Side-chain changes in a minibinder against a Bacillaceae acetyltransferase

The surface this binder covered in the models of a Bacillaceae acetyltransferase included a short, largely hydrophobic helix, a nearby turn, an acidic helix and several strands. The binder, a helical protein of 63 residues, set its helices against the target and extended a C-terminal tail toward the strands.

Target sequence: MNYTIQKMTEEAAREILSWTYPVPYDLYNGEVTEESLQEFAENLYYAIEQEGNLVGFYCTGFVAQVPIGYLFQAYPEGYLDIGLGMRPDLTGQGRGMGFMQFIIDSIETNQPLRLTVAAFNKRANALYEKFGFRKVSAFKNANDVEFFVMTREEGNKPCSG

Starting binder: SEEKREEYYEILRKALREDLKSAIQEIESEILNNEDLTEEEKKEEIKEFKQVLDELPYFRALF

Here is the predicted structure of the unmutated complex.
């Protein structure tokens, strides 16, 4: 029994927003607020379940971008931005390849893909490179955390859309 | 200043998806071209602006 996609319900959003990651991944911690619930409701977020349990999510579009990146011209048009996250207790257990493959297979688009990842997240960077993503630019946020913008070009993806 | 931080937050929070880039660029330009600010004051205002950008609830980096 593998992963399934569900519509992002408010219940799932509240659970995701309550997840806490260990340092240094606490950058990814959210908070349940009226604004954050509205973000989940108004944008393309998808809950990912395994055996009826919420295990992660992905999103597409501008919500997957880091806003300060616009000061560095990080987001030229022509790409579909993606974001994803896995439940904290499931991270670091060798699930990344299957999870990423499921997300990629679920996104049927003719656009090349783009993502933004913290440079310190070596595990995610390595995973994304295995899926054909290559770093094309970098910028730092207000706290000097470096982010890599990575793109997956048409020639790198496993199937054409 | 705190008043400018609140102003930036409200402008950016209300920006439509298509307008966010323009709003960010306009605010940056207004700071950098403000002749009433010293170079040190411009650097501090840009720092505050960047902090507001990182706090936007609609534009969270997720990985």
């Amino acid at each position: 029994m593998n992963y399934t996609i569900q519509k992002m319900t408010e219940e799932a959003a509240r659970e995701i927003l309550s997840w806490t990651y260990p340092v240094p991944y606490d950058l990814y911690n959210g908070e349940v607020t009226e604004e954050s619930l509205q973000e989940f409701a108004e944008n393309l977020y998808y809950a990912i379940e395994q055996e009826g349990n919420l295990v992660g999510f992905y999103c597409t579009g501008f919500v997957a971008q880091v806003p300060i990146g616009y000061l560095f011209q990080a987001y030229p048009e022509g790409y579909l931005d993606i974001g994803l996250g896995m439940r904290p207790d499931l991270t670091g257990q060798g699930r990344g390849m299957g999870f990423m493959q499921f997300i990629i297979d679920s996104i049927e688009t003719n656009q090349p893909l783009r993502l933004t990842v913290a440079a310190f997240n070596k595990r995610a960077n390595a995973l994304y490179e295995k899926f054909g993503f290559r770093k094309v630019s970098a910028f730092k946020n207000a706290n000097d955390v470096e982010f890599f913008v990575m793109t997956r070009e048409e020639g790198n993806k496993p199937c054409s859309g | 200043s705190e008043e400018k931080r609140e102003e930036y937050y409200e402008i950016l929070r209300k920006a439509l998806r298509e307008d966010l880039k323009s709003a960010i660029q306009e605010i940056e330009s207004e700071i950098l071209n403000n002749e009433d600010l010293t170079e040190e004051e411009k650097k501090e205002e840009i720092k505050e602006f960047k902090q507001v950008l990182d706090e936007l609830p609609y534009f969270r980096a997720l990985f």

Every structure and binding outcome here was computed, and none was measured. Each variant was built on, and compared with, the best design so far, which I call the template.

The first change, p.Phe63Tyr, altered the binder's terminal residue, which lay against target Tyr28, Gly83, Leu84 and Thr116. Predicted affinity was about maintained, and the template stayed. The tyrosine settled elsewhere, among target Met86, Gly96, Arg123, Ala124 and Leu127, suggesting that the tip of the tail had more than one comparable resting place.

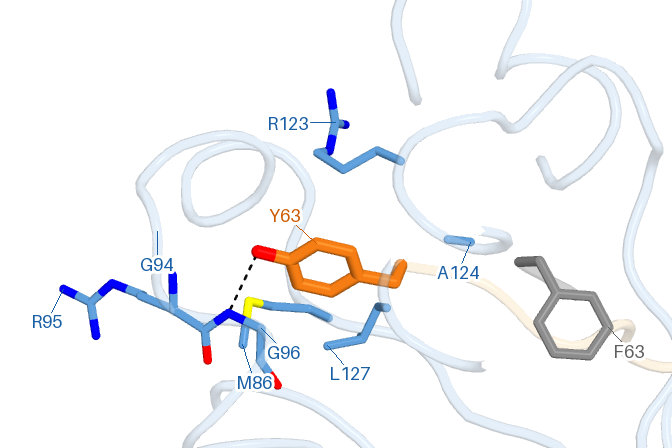
The p.Phe63Tyr site with the old binder laid onto the new pose, showing the old side chain in gray, the new in orange and target residues, including Met86, Arg123 and Leu127, in blue. Here and below, any dashes link polar atoms that lie close in one sampled model; the text follows the consensus of the predictions, so the two can differ.

In the binder's second helix, p.Ile24Thr replaced a residue touching target Tyr70 and Leu71. Predicted binding was higher, and this variant became the template. Threonine kept both neighbors, while binder Arg17 gained hydrogen bonds to the backbone of target Phe62 and Val63. The smaller side chain may have let the binder settle differently, though its own contacts did not explain the gain.

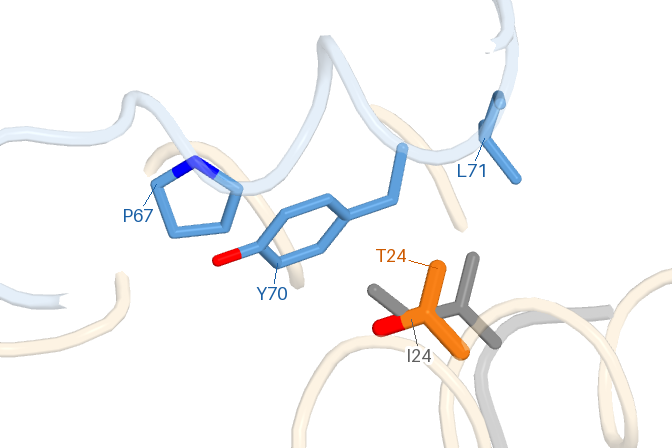
The p.Ile24Thr change beside target Pro67, Tyr70 and Leu71.

Next came p.Gln51Glu, at a third-helix residue that only grazed target Ala142. The modelled association seemed to hold, and the template was unchanged. Glutamate rested more fully on Ala142, and binder Phe49 reached target Leu71. This position was probably peripheral enough to tolerate a charge.

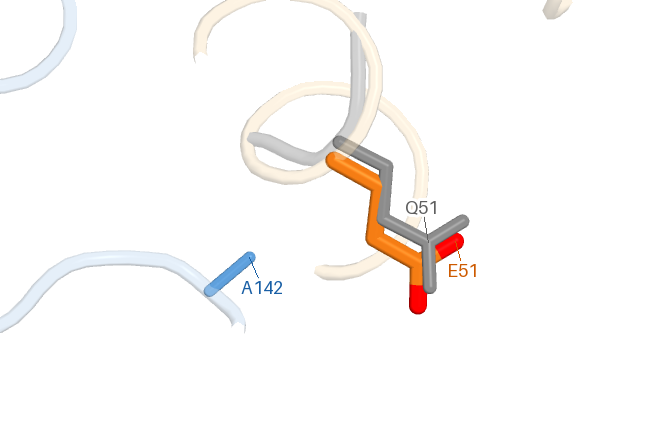
The p.Gln51Glu change beside target Ala142.

The following variant combined p.Asp54Arg, p.Tyr58Phe and p.Ala61Phe. Binder Asp54 had touched target Asn141 and hydrogen-bonded to the Ala142 backbone. In the tail, Tyr58 had met target Glu39 and Pro67, and Ala61 had brushed target Tyr28 and Phe57. Together the changes yielded a far looser predicted binder and were dropped. No reliable bound arrangement emerged. The charge reversal, the missing hydroxyl or the added bulk could each have contributed.

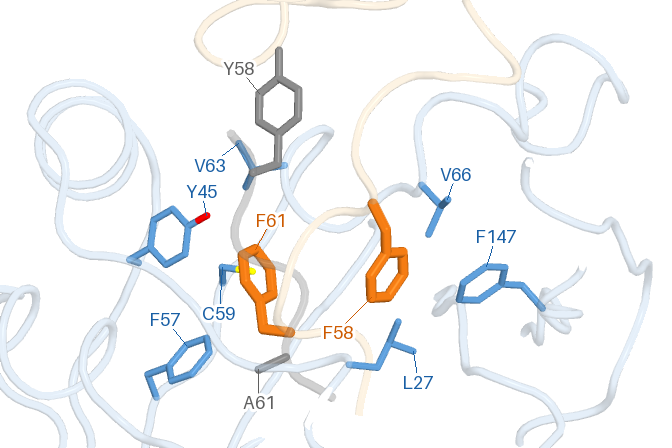
The p.Tyr58Phe and p.Ala61Phe changes, with target residues including Tyr45, Phe57, Val66 and Phe147.

Back in the third helix, p.Lys50Met replaced a lysine lying across target Ile68 and Leu71. I'd call it a winner for predicted binding, and it was carried forward. Methionine contacted target Ile68, Phe72 and Ala142, and binder Phe49 met Leu71, although binder Arg17 lost its bond to target Val63. A flexible side chain without lysine's charge probably suited these nonpolar neighbors better.

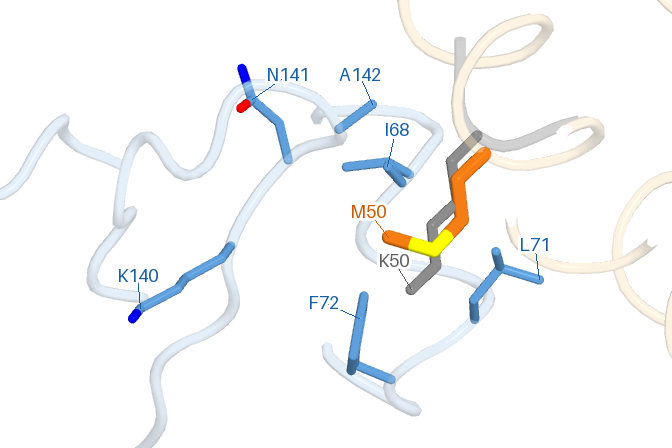
The p.Lys50Met change among target Ile68, Leu71, Phe72 and Ala142.

At the terminus, p.Phe63Arg replaced a ring that now touched target Tyr21, Leu84 and Gly85, with the residue's backbone hydrogen-bonded to target Tyr128. Computed affinity stayed about level, so phenylalanine remained. Arginine kept Leu84, Gly85 and the backbone bond, which suggested that an aromatic ring was dispensable here.

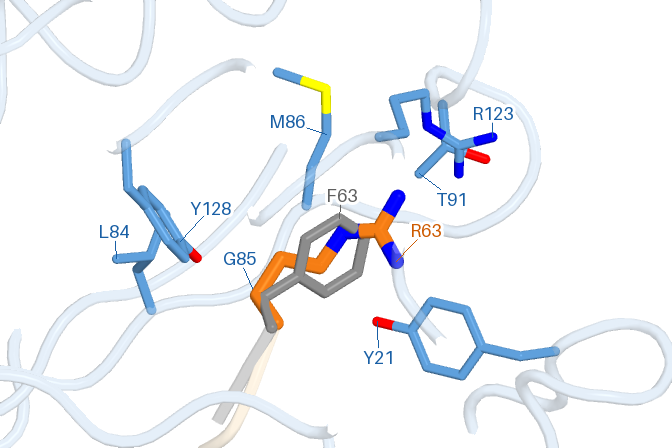
The p.Phe63Arg change near target Tyr21, Leu84, Gly85 and Tyr128.

The change p.Leu53Lys fell on a third-helix leucine that sat against target Ile68 and Leu71. Predicted binding was far lower, and the variant was discarded. The model could not place the binder with confidence, plausibly because a charged group is costly to bury against aliphatic side chains.

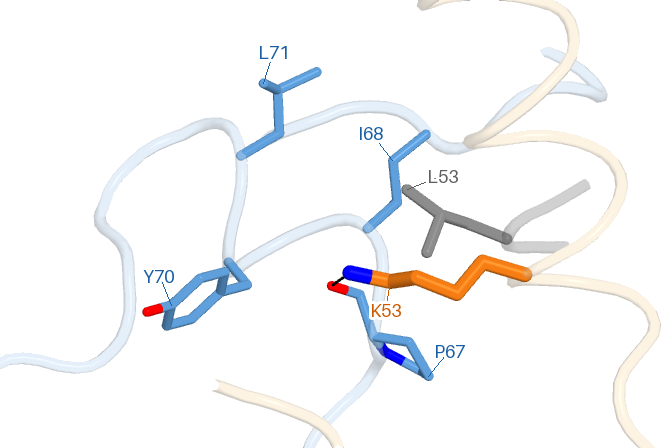
The p.Leu53Lys change with target Pro67, Ile68, Tyr70 and Leu71.

The same leucine, still against target Ile68 and Leu71, was then changed by p.Leu53Ile. The modelled association seemed to improve, giving a new template. Isoleucine kept both partners and added target Pro67. Binder Gln25 also gained a hydrogen bond to the target Tyr70 backbone, while binder Asp54 lost some contact with target Ala142. The position appeared to want a hydrophobe, with branching near the backbone fitting somewhat better.

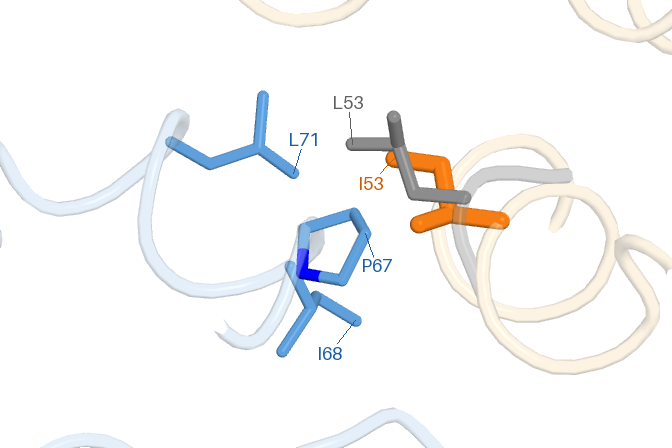
The p.Leu53Ile change against target Pro67, Ile68 and Leu71.

In the second helix, p.Glu28Arg reversed the charge of a residue touching target Leu71. It yielded a looser predicted binder and was not kept. Arginine still touched Leu71 and even hydrogen-bonded to its backbone, but the bond from binder Gln25 to target Tyr70 disappeared. The new bond may not have repaid that disturbance.

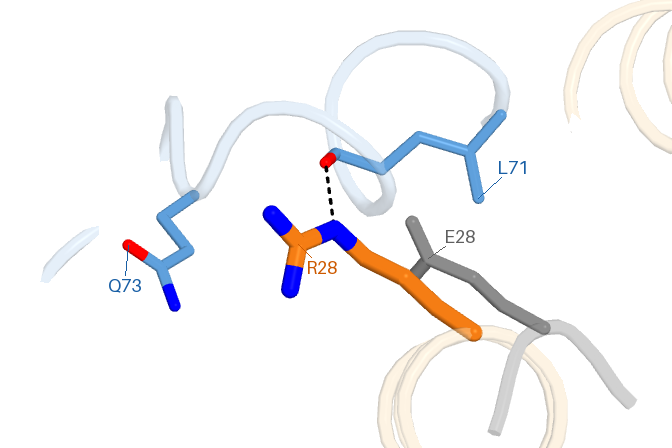
The p.Glu28Arg change near target Leu71 and Gln73.

Earlier in that helix, p.Lys21Gln replaced a lysine that lay along target Tyr70 and hydrogen-bonded to the backbone of target Tyr75. I'd call this a loser for predicted binding, and lysine stayed. Glutamine retained the Tyr70 contact but lost the bond, probably being too short to reach.

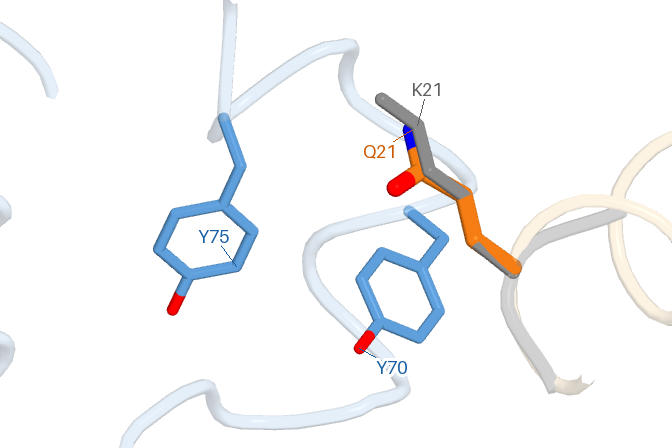
The p.Lys21Gln change beside target Tyr70 and Tyr75.

In the first helix, p.Arg13Ile replaced an arginine that formed a salt bridge with target Glu35. Predicted affinity decreased, and the template stood. Isoleucine made no persistent contact with the target, as one might expect of a short nonpolar side chain facing an acidic helix.

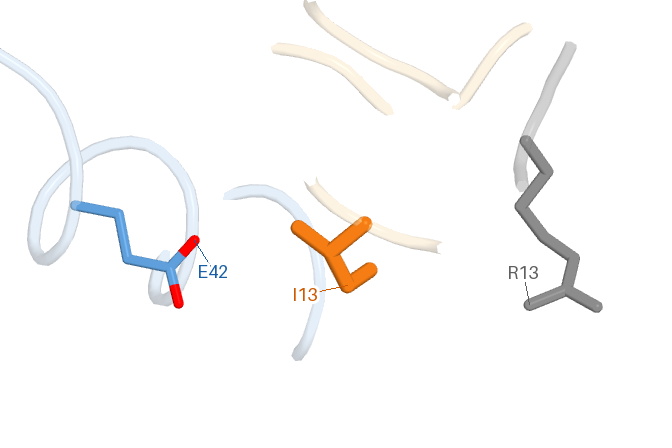
The p.Arg13Ile site and target Glu42, with the old binder laid onto the new pose.

Then p.Phe49Gly removed a third-helix ring that touched target Leu71. Computed binding was far lower, and the change was rejected. No trustworthy complex was obtained. Glycine both removes packing and tends to destabilize helices, so the damage may have extended to the binder's own fold.

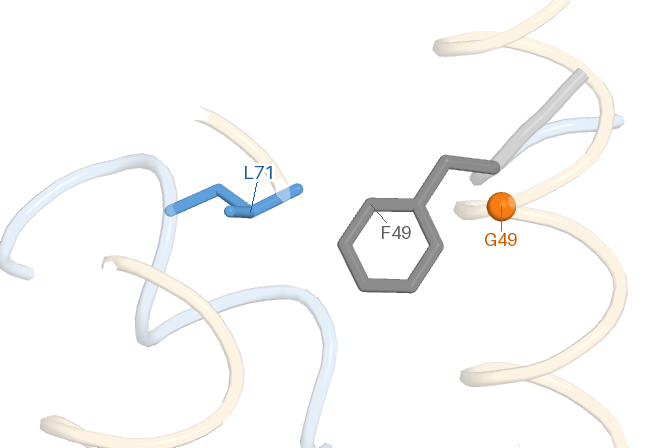
The p.Phe49Gly change beside target Leu71.

Another combined variant brought together p.Thr24Ile, p.Leu62His and p.Phe63Arg. In the template, binder Thr24 touched target Tyr70 and Leu71, and binder Leu62 touched target Gly83, Leu115 and Thr116. Binder Phe63 lay against target Tyr21, Tyr28 and Leu84, with a backbone bond to Tyr128. The modelled association seemed to improve, and all three changes entered the template.

The restored Ile24 added target Pro67 to its neighbors, and His62 sat among target Leu27, Val66 and Phe147. Arg63 touched target Tyr28 and Leu84 and hydrogen-bonded to the Leu84 backbone, while its own backbone bonded to target Tyr28 and Thr116. Meanwhile binder Leu20 and Gln25 lost their links to target Tyr70, and binder Lys21 its bond to target Tyr75. A reseated tail may have outweighed those losses, but no single change could be credited. On earlier templates, arginine alone had been neutral and threonine had beaten isoleucine, so context may have mattered.

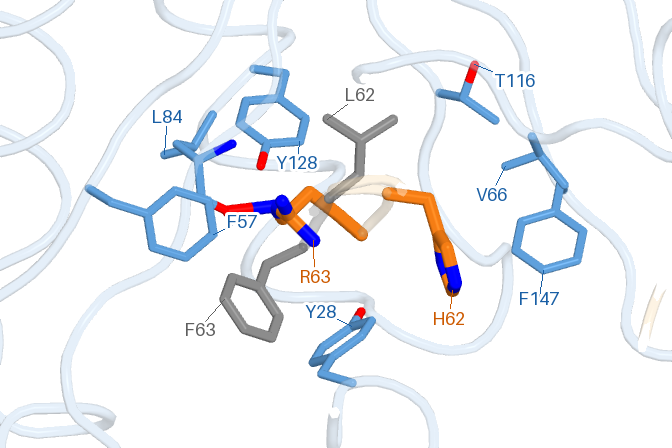
The p.Leu62His and p.Phe63Arg changes, with target residues including Tyr28, Val66, Leu84, Thr116 and Phe147.

The change p.Asp54Glu lengthened the binder side chain that touched target Asn141 and hydrogen-bonded to the Ala142 backbone. It yielded a looser predicted binder, so aspartate stayed. Glutamate touched both residues and bonded to Asn141, but lost the Ala142 backbone bond, and several new tail contacts did not compensate. With the charge unchanged, side-chain length was the likely problem.

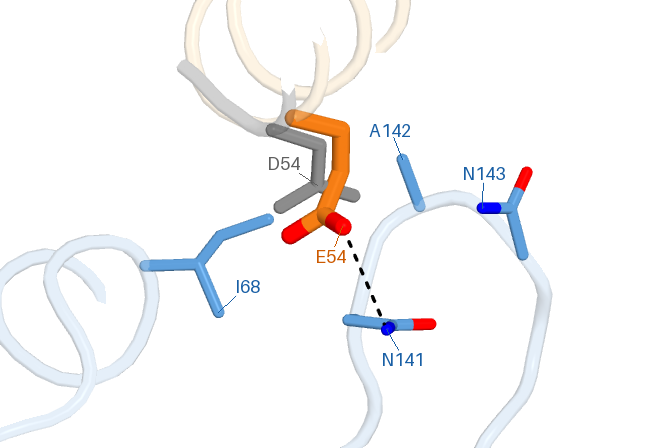
The p.Asp54Glu change near target Asn141, Ala142 and Asn143.

Near the start of the tail, p.Pro57Val replaced a proline that rested on target Glu35, with its backbone hydrogen-bonded to target Thr33. I'd call it a heavy loser for predicted binding, and it was set aside. Valine lay against target Pro67 instead, while binder His62 left target Phe147 and binder Arg63 picked up target Tyr21. Proline's restricted backbone may have been steering the tail into place.

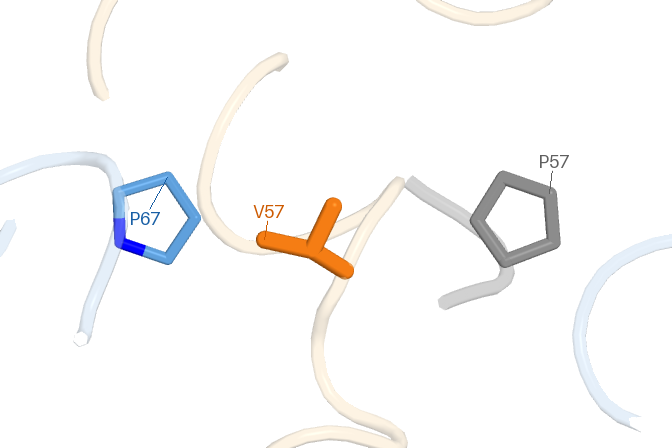
The p.Pro57Val site and target Pro67, with the old binder laid onto the new pose.

In the first helix, p.Lys14Ala trimmed a residue with no lasting target contact. Predicted affinity was essentially maintained, and the template stayed. Alanine made no steady contact either, although binder His62 gained target Thr116. The position apparently lay outside the interface.

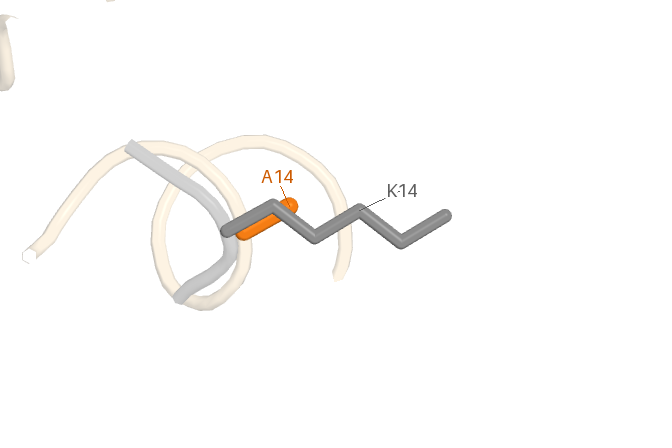
The p.Lys14Ala change, with no target residue close enough to draw.

The change p.Arg63Gln returned to the terminus, where arginine touched target Tyr28 and Leu84 and the residue hydrogen-bonded with both and with Thr116. Predicted binding was steady, and arginine was retained. Glutamine kept the backbone bond to Tyr28 and paired its main chain with that of target Ala118, while binder His62 lost target Val66 and Phe147. Again the tip of the tail seemed able to trade partners at little cost.

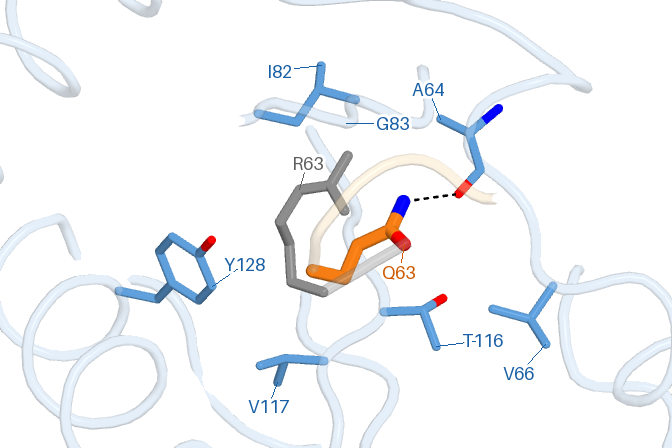
The p.Arg63Gln change, with target residues including Val66, Thr116, Val117 and Tyr128.

With p.Asp54His, a ring replaced the binder aspartate that touched target Asn141 and bonded to the Ala142 backbone. The modelled association seemed to deteriorate, and the change was not adopted. Histidine touched Ala142 and hydrogen-bonded to target Asn143, but like glutamate it gave up the backbone bond. The short carboxylate apparently fitted this turn best.

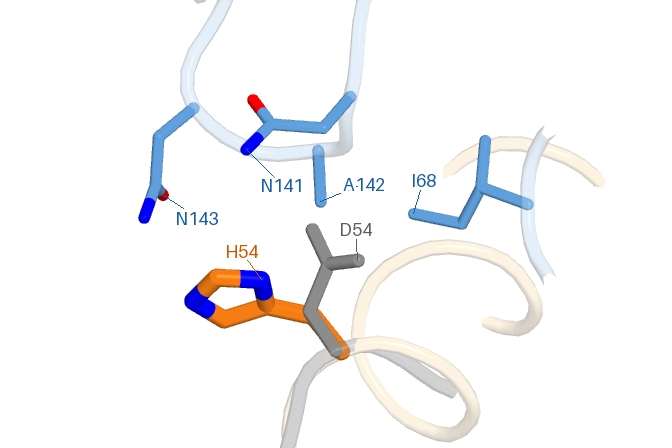
The p.Asp54His change near target Asn141, Ala142 and Asn143.

The best design overall was the template produced by p.Thr24Ile, p.Leu62His and p.Phe63Arg. With position 24 back to isoleucine, it differed from the start by p.Lys50Met, p.Leu53Ile, p.Leu62His and p.Phe63Arg. Its predicted binding was far better than the starting binder's, and its interface was modelled with confidence.

Final binder: SEEKREEYYEILRKALREDLKSAIQEIESEILNNEDLTEEEKKEEIKEFMQVIDELPYFRAHR

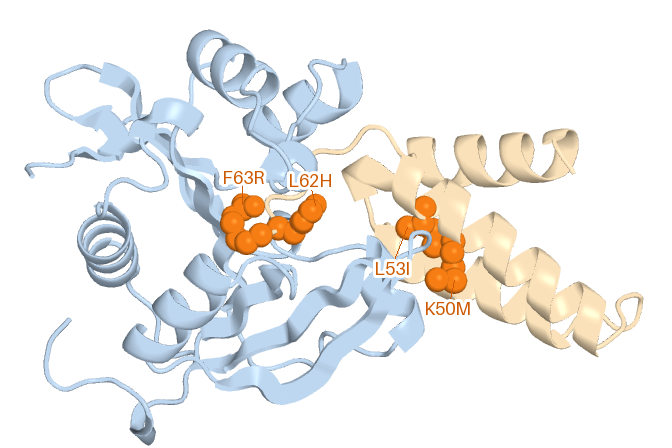
The whole final complex, with the target in pale blue, the binder in pale orange and side chains that differ from the start as orange spheres.

For this target, the predictions favor nonpolar cover over its helix from Pro67 to Phe72, supplied by binder Met50 and Ile53 and supported by Phe49, with isoleucine or threonine at 24 depending on context. Around that patch they favor polar residues of the right reach and charge: binder Asp54 for the target Ala142 backbone, Arg13 for target Glu35, and Lys21 and Glu28 beside target Tyr70 and Leu71.

In the tail, they favor keeping binder Pro57. Binder Phe59 lay among target Leu17, Phe40, Tyr45 and Phe57 in the final model, and binder Arg60 made extensive hydrogen bonds, but neither was varied, and His62 was never tested alone. Binder positions 14, 51 and 63 tolerated the changes tried. The things to avoid, on these predictions, are lysine at binder position 53, glycine at 49, valine at 57, longer side chains at 54, arginine at 28, and loss of the basic side chains at 13 and 21.